Designing an antibody against a Bacillales metallophosphoesterase

This site on a metallophosphoesterase from Bacillales poses a mixed chemical problem. Hydrophobic side chains on its strands, helix and loops lie among lysines and exposed backbone groups, so a binder has to cover greasy surface while leaving polar atoms with partners or water. The binder here is an antibody Fv.

Target sequence: MITNQKISLSNIVSQGEGIIVSDMGGEKVMLSITKGKYFNLGEMGGEIWDLMKGTIEVKQIISVLESIYQVDQEECEEQVLTFLSQLYDHELIKINY

Starting design: VH: QVQLVESGGGVVRPGRSLRLSCAASGFTFKNIADNWVRQAPGKGLEWVAYISPAGGDKYYRDSVKGRFTISRDDSKNTLYLQMNSLRTEDTAVYYCARLVLVEDPPTGDLVLKMVWGLGTTVTVSS VL: DIVMTQSPLSLSVTPGEPASISCRSSQSPSDSIVGSSLDWYLQKPGHSPQLLIYLESKRASGVPDRFSGSGSGTEYTLKISRVEAEDVGVYYCMQDYEELYTFGQGTKLEIK

Every structure and outcome below is a computed prediction, with nothing measured. Residues are numbered sequentially along each chain rather than by an antibody scheme, and binder residues are marked heavy or light.

At the start, heavy CDR-H3 covers target I20, L31, I33 and G36 to Y38. Light CDR-L1 pairs with the backbone of target Y38 and N40 and reaches the helical surface from F83 to H90. Light CDR-L2 meets target M24 and Y38, while light CDR-L3 forms salt bridges to target K35 and K37. Each trial mutates the reference, meaning the best design so far, and is compared with it.

1. What does heavy L110->V + heavy L112->I + light L55->F do? Result: predicted affinity falls, and the starting design remains the reference. Heavy L110 rests on target I20, and light L55 on target M24 and Y38. Heavy L112 lies against target L31, G36, K37 and Y38, with a backbone hydrogen bond to Y38. The variant cannot be placed reliably, so its contacts are unknown. All three replacements are hydrophobic, which suggests that shape matters too.

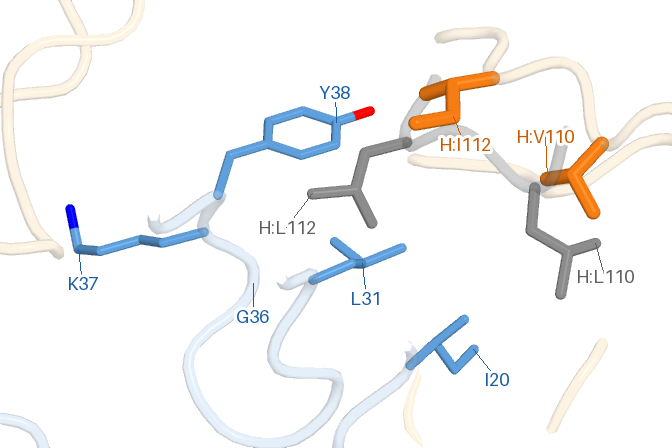
Heavy L112->I and L110->V are overlaid on the reference pose, with old side chains gray, new ones orange, and target I20, L31, G36, K37 and Y38 blue. Here and below, any dashes link polar atoms that lie close in one sampled model; the text goes by what most predictions agree on, which may be fewer bonds.

2. How does heavy L101->S + light D96->G fare? Result: the variant is less likely to bind, by the model. In the reference, heavy L101 covers target L31 and I33, and light D96 forms a salt bridge with target K37. No dependable complex emerges. Serine offers little hydrophobic surface and glycine has no charge, so either loss could contribute.

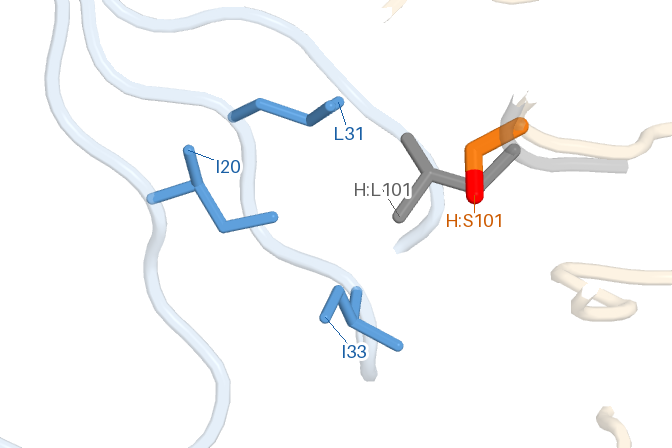
Heavy L101->S is overlaid on the reference pose beside target I20, L31 and I33.

3. What follows from light D31->S + light L55->F? Result: predicted affinity drops. Light D31 had touched target Q86 and hydrogen-bonded to H90, while light L55 sat against target M24 and Y38. The new arrangement is uncertain. Phenylalanine at light 55 has now appeared in two setbacks and may be too bulky, but it is never tested alone.

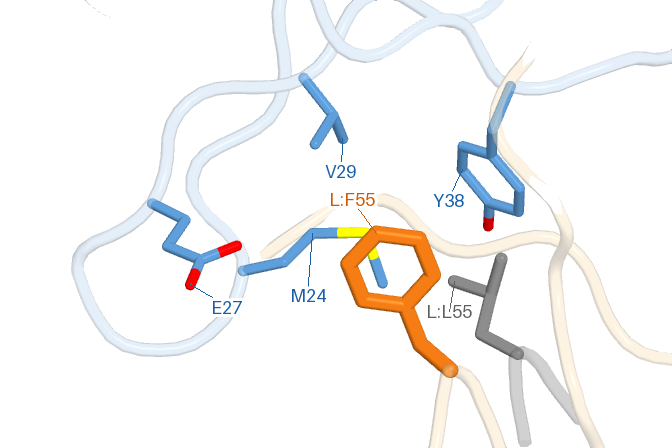
Light L55->F is shown with target M24, E27, V29 and Y38.

4. What happens with heavy L112->I + light Y54->K? Result: the model rates binding as less likely. Light Y54, a framework residue, only grazes target Y38, whereas heavy L112 both contacts and hydrogen-bonds to it. Isoleucine branches next to the backbone and might disturb that fit, and lysine adds a charge nearby. Without a trustworthy structure, both explanations are conjecture.

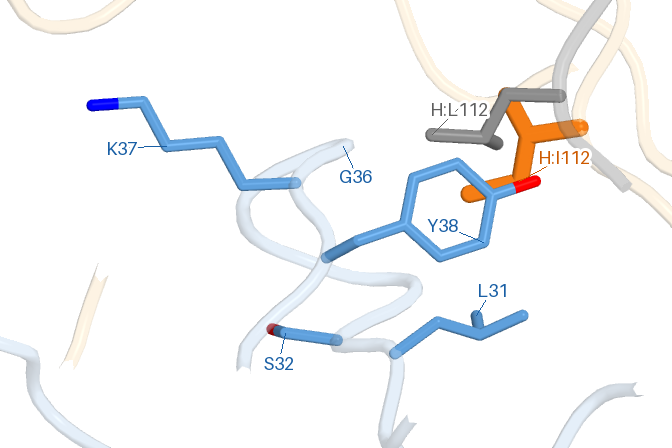
Heavy L112->I is shown with target L31, S32, G36, K37 and Y38.

5. How does heavy L112->K + light S32->D compare? Result: predicted affinity falls. Light S32 had only brushed target N40 and Q86, and the variant's contacts are unresolved. Lysine at heavy 112 would bring a charge to where leucine covers target L31 and Y38. Stripping water from that charge is plausibly costly, although the new aspartate may share the blame.

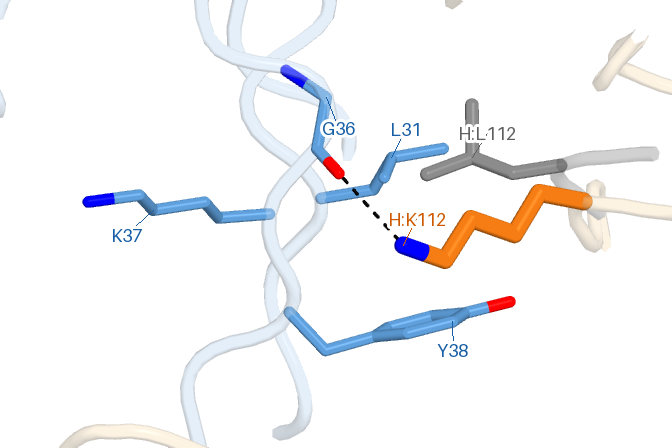
Heavy L112->K appears beside target L31, G36, K37 and Y38.

6. What does heavy K30->N + light D31->R do? Result: this design is less likely to bind, by the model, which finds no convincing placement for it. Heavy K30 had leaned on target I33, a contact the shorter asparagine may not reach. Arginine at light 31 replaces a small acid beside target Q86 and H90 with a long cation, perhaps a poor match in size or charge.

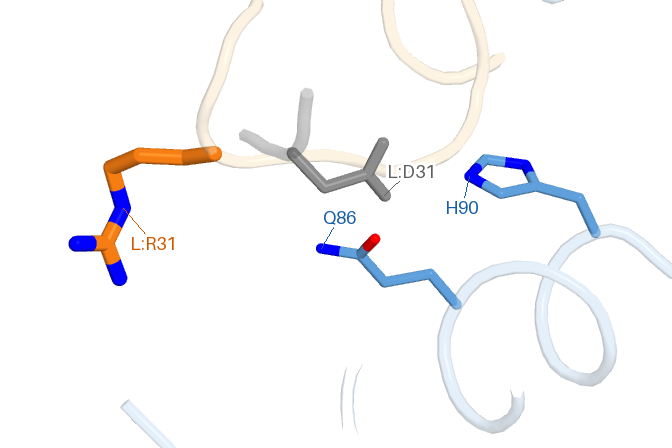
Light D31->R is overlaid on the reference pose near target Q86 and H90.

7. What comes of heavy L112->I + light I33->Y + light L55->V? Result: predicted affinity declines. Light I33 nestles among target F39, L41, F83, Q86, L87 and H90, and its backbone pairs with that of N40. Tyrosine may overfill this largely hydrophobic pocket. However, the variant has no reliable pose, and the other two mutations both alter side chains that meet target Y38.

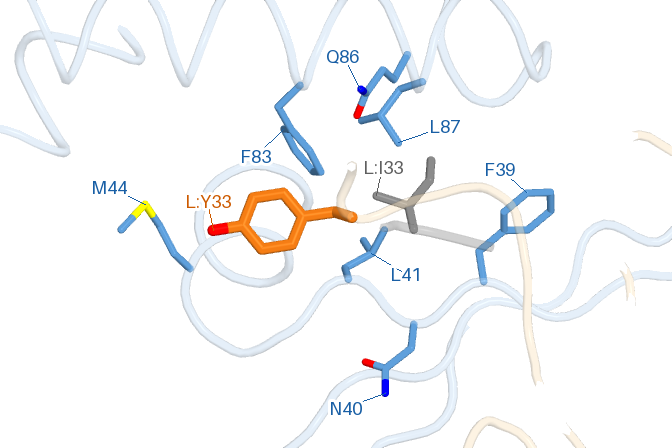
Light I33->Y is shown among target F39, N40, L41, M44, F83, Q86 and L87.

8. How does heavy L112->F + light G35->Y fare? Result: predicted affinity rises, and this design becomes the reference. Heavy F112 keeps the leucine's partners and backbone hydrogen bond. Light G35 offered only a backbone bond to target Y38; tyrosine retains it, lies against target V29, Y38, F39 and N40, and hydrogen-bonds to E27. Light D31 loses its packing against target Q86. The newly covered surface is a plausible source of the gain, though the two mutations are not separated here.

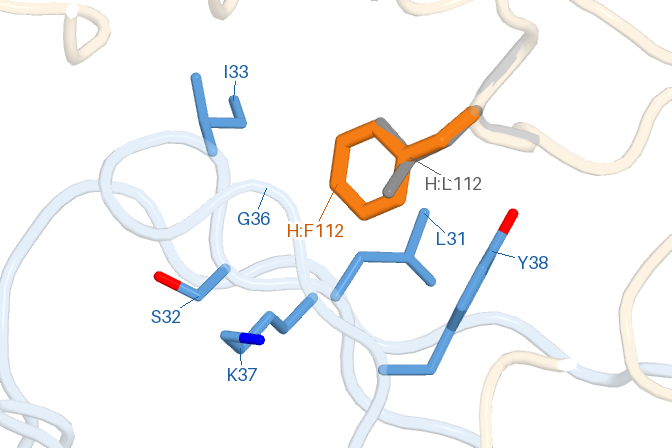
Heavy L112->F is shown with target L31, S32, I33, G36, K37 and Y38.

9. What happens with light I33->T + light K58->M? Result: binding becomes less likely, by the model. Light I33 had occupied the pocket by target F39, F83 and L87, and light K58 had rested on target M24. The variant's contacts cannot be read with confidence. Threonine would put a hydroxyl among hydrophobic groups, a possible penalty, but the methionine cannot be cleared.

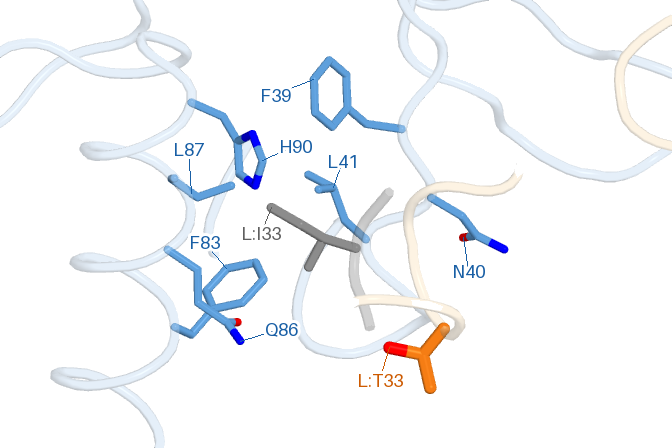
Light I33->T is overlaid on the reference pose among target F39, L41, F83, L87 and their neighbours.

10. What follows from heavy I32->Y + heavy F112->L? Result: predicted affinity is about unchanged, so the reference stands. Heavy Y32 gives up the isoleucine's contact with target I33. Leucine at heavy 112 keeps target L31, G36 and Y38 but misses K37. Contacts from heavy K30, heavy L99 and light V34 also lapse, and the structure does not explain why so little changes overall. The tolerance of leucine hints that light Y35 mattered in trial 8.

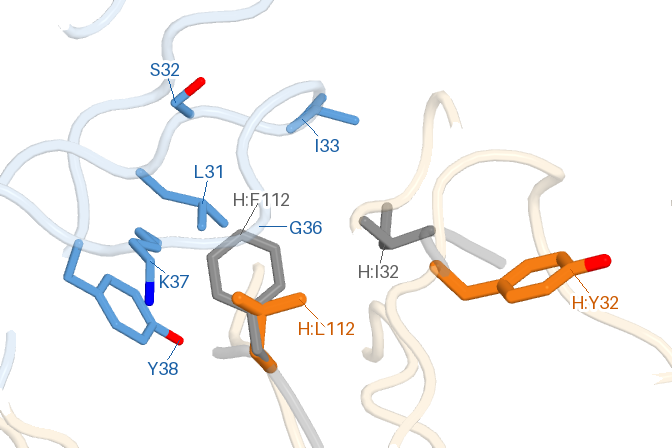
Heavy F112->L and I32->Y appear with target L31, S32, I33, G36, K37 and Y38.

11. What does heavy D109->N + light K58->I do? Result: predicted affinity holds level, and neither mutation is kept. Heavy D109 had only skimmed target S22, D23 and M24. The neutral asparagine settles against D23 and hydrogen-bonds to its backbone. Light I58 touches target M24 as lysine did, while light V34 loses target H90. The added bond brings no net benefit in this combination.

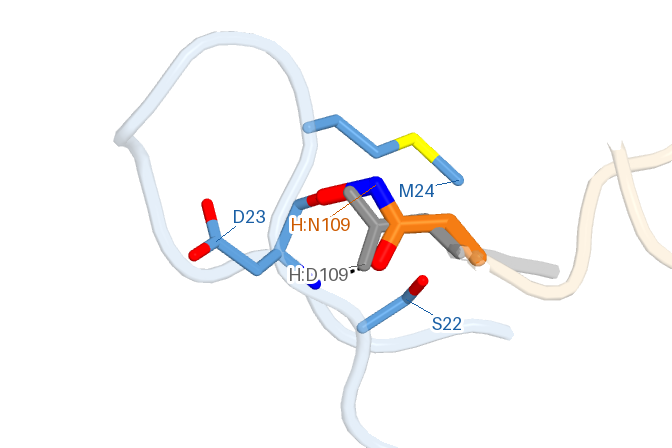
Heavy D109->N is shown beside target S22, D23 and M24.

12. How does light P29->L + light S32->G compare? Result: the variant is about as likely to bind, by the model, and is set aside. Light 29 has no persistent target contact as either residue. Light S32 brushed target N40 and Q86, and glycine brushes only N40. Although light Y97 gains a backbone hydrogen bond to target K37, the mutated side chains seem peripheral.

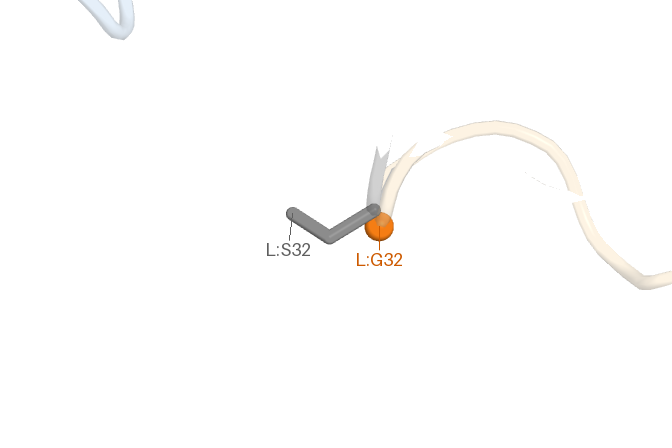
Light S32->G is shown with no target residue close enough to draw.

13. What comes of light D31->E + light Y35->W? Result: predicted affinity barely moves, leaving the reference in place. Light E31 loses the hydrogen bond to target H90. Light W35 keeps target V29, Y38 and the backbone bond, but loses E27, F39 and N40. Heavy K30 and I32 also leave target I33. New interactions may compensate: heavy Y50 bonds to the backbone of target K35, heavy D57 forms a salt bridge with that lysine, and light E98 makes a backbone hydrogen bond to target K37.

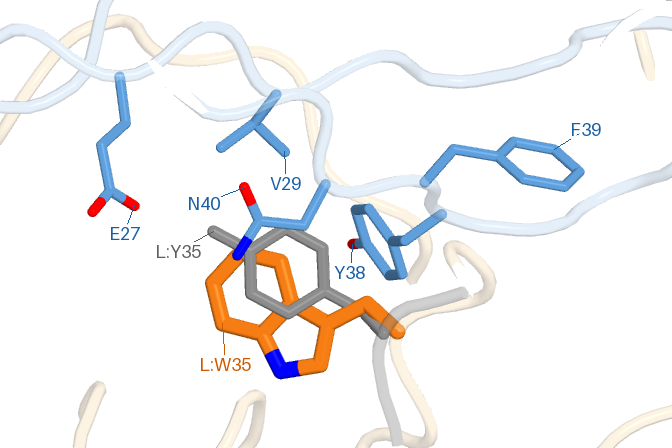
Light Y35->W is shown with target E27, V29, Y38, F39 and N40.

14. What happens with heavy I32->F + heavy F112->L + light Y35->F? Result: predicted affinity falls, and no credible pose is found. Phenylalanine at light 35 lacks the hydroxyl for bonding to target E27, yet tryptophan lost that bond without a net penalty. Leucine at heavy 112 was likewise tolerated in trial 10. The cause may be heavy F32, replacing a contact with target I33, or the combination; the contacts do not settle it.

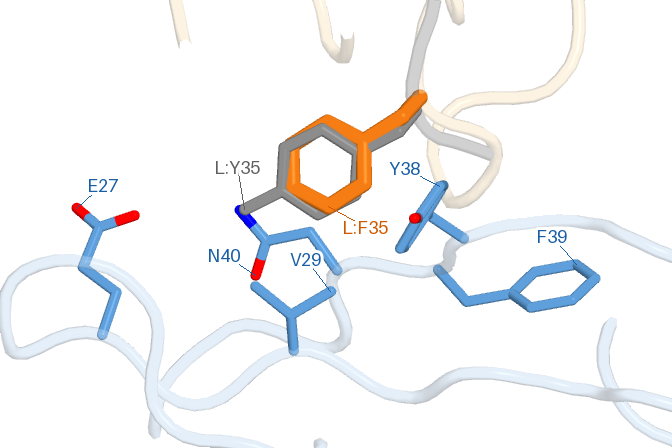
Light Y35->F appears beside target E27, V29, Y38, F39 and N40.

15. How does light I33->V + light Y35->M + light Y97->R fare? Result: the model finds binding about equally likely, and the reference stays. Light V33 keeps target F83 and the backbone bond to N40 and touches L41, but loses F39, Q86, L87 and H90. Light M35 preserves the tyrosine's contacts except the bond to target E27. Light R97 just reaches target K37, where tyrosine had no lasting contact. Gains and losses may be cancelling.

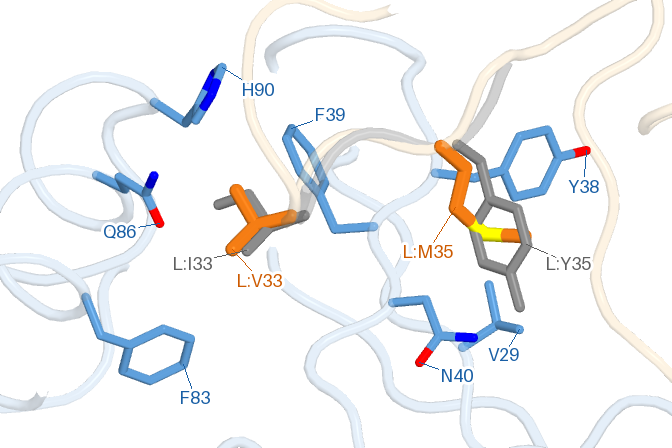
Light I33->V and Y35->M are shown with target V29, Y38, F39, N40, F83, Q86 and H90.

16. What follows from heavy V111->Q + heavy F112->Y + light D96->G? Result: predicted affinity falls sharply. In the reference, heavy V111 covers target M24, heavy F112 covers target L31 and G36 to Y38, and light D96 only grazes target K37. The variant has no dependable placement. Adding polar groups at two hydrophobic contacts may be costly, and glycine may loosen CDR-L3, but their shares are unknown.

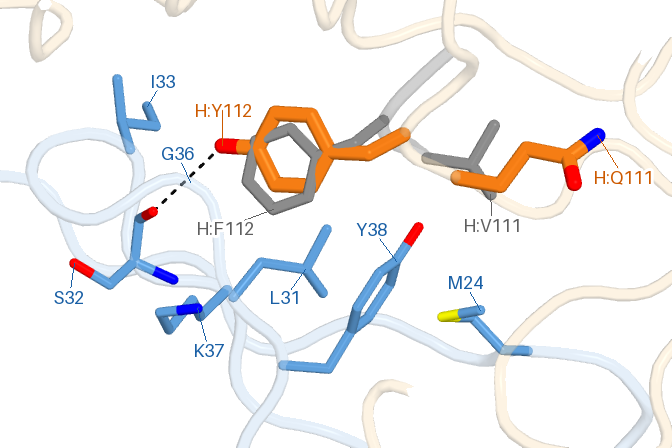
Heavy F112->Y and V111->Q appear with target M24, L31, I33, Y38 and their neighbours.

17. What does heavy D109->N + light Y35->M do? Result: the design is more likely to bind, by the model, and becomes the reference. Heavy N109 turns a glancing contact into packing against target S22 and D23, with a hydrogen bond to the D23 backbone. Removing a negative charge beside that aspartate may ease the approach. Flexible light M35 still covers target V29, Y38, F39 and N40 and keeps its backbone bond, without bonding to E27. Heavy L99 loses target G36. Each mutation appeared earlier in a neutral trial with other partners, so neither earns sole credit.

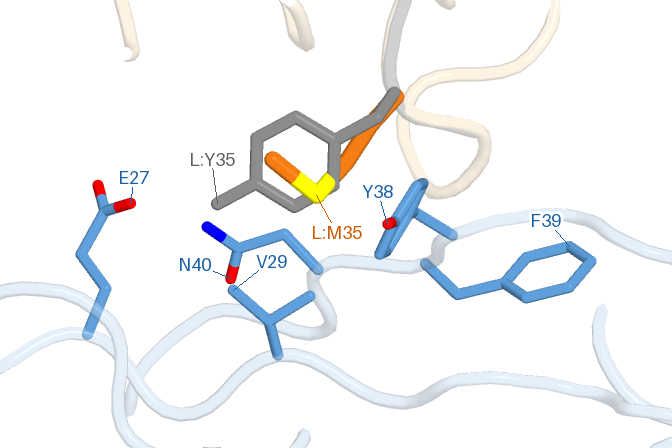
Light Y35->M is shown with target E27, V29, Y38, F39 and N40.

18. How does heavy S52->N + light V34->L + light S37->Q compare? Result: predicted affinity rises, and all three mutations enter the reference. Light L34 keeps the valine's contacts with target F39 and H90 and adds K37. Light Q37 reaches target Y38, where serine had no stable contact. Heavy 52 makes no consistent contact before or after. The longer light-chain side chains plausibly fill gaps at the interface, though no mutation is isolated.

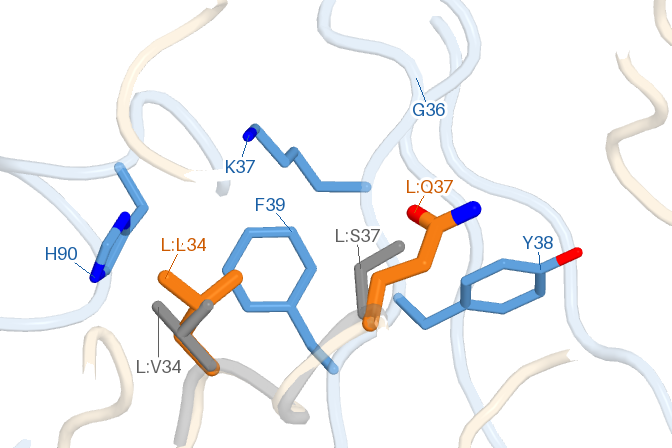
Light V34->L and S37->Q are shown with target G36, K37, Y38, F39 and H90.

The design from trial 18 is the best overall. It carries heavy S52->N + heavy D109->N + heavy L112->F + light V34->L + light G35->M + light S37->Q. By the model it is far more likely to bind than the starting design, and its interface is predicted with moderate confidence.

Final design: VH: QVQLVESGGGVVRPGRSLRLSCAASGFTFKNIADNWVRQAPGKGLEWVAYINPAGGDKYYRDSVKGRFTISRDDSKNTLYLQMNSLRTEDTAVYYCARLVLVEDPPTGNLVFKMVWGLGTTVTVSS VL: DIVMTQSPLSLSVTPGEPASISCRSSQSPSDSILMSQLDWYLQKPGHSPQLLIYLESKRASGVPDRFSGSGSGTEYTLKISRVEAEDVGVYYCMQDYEELYTFGQGTKLEIK

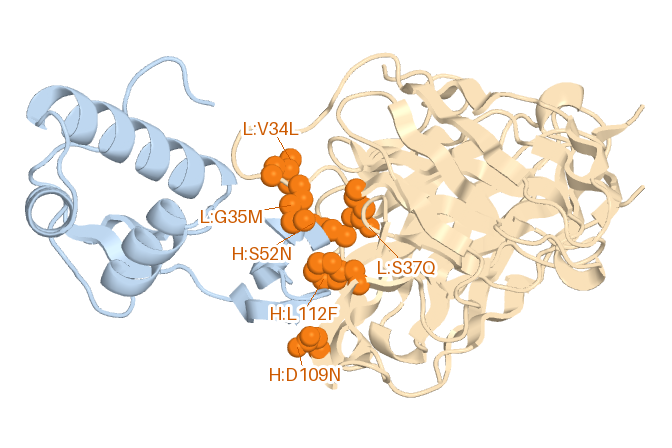
The whole final complex shows the target in pale blue and the binder in pale orange, with side chains that differ from the start as orange spheres.

The predictions favor a binder that hydrogen-bonds through its backbone to target Y38 and N40 and surrounds those bonds with fitted hydrophobic side chains. Heavy 112 and light 33 to 35 carry this core. Heavy 112 suits phenylalanine or leucine over target L31 and Y38. Light 33 suits isoleucine in the pocket by target F39, F83 and L87, with valine tolerated in one combination. Leucine fits light 34, and methionine or tyrosine at light 35 covers target V29 and Y38 to N40. Around the core, the favored design has neutral amides at heavy 109 and light 37, leucines at heavy 101, heavy 110 and light 55, and an acid at light 96 facing target K37.

The predictions argue against isoleucine, lysine or tyrosine at heavy 112, threonine or tyrosine at light 33, phenylalanine or valine at light 55, serine or arginine at light 31, and glycine at light 96. Each was tried only alongside other mutations, so these cautions remain inferences.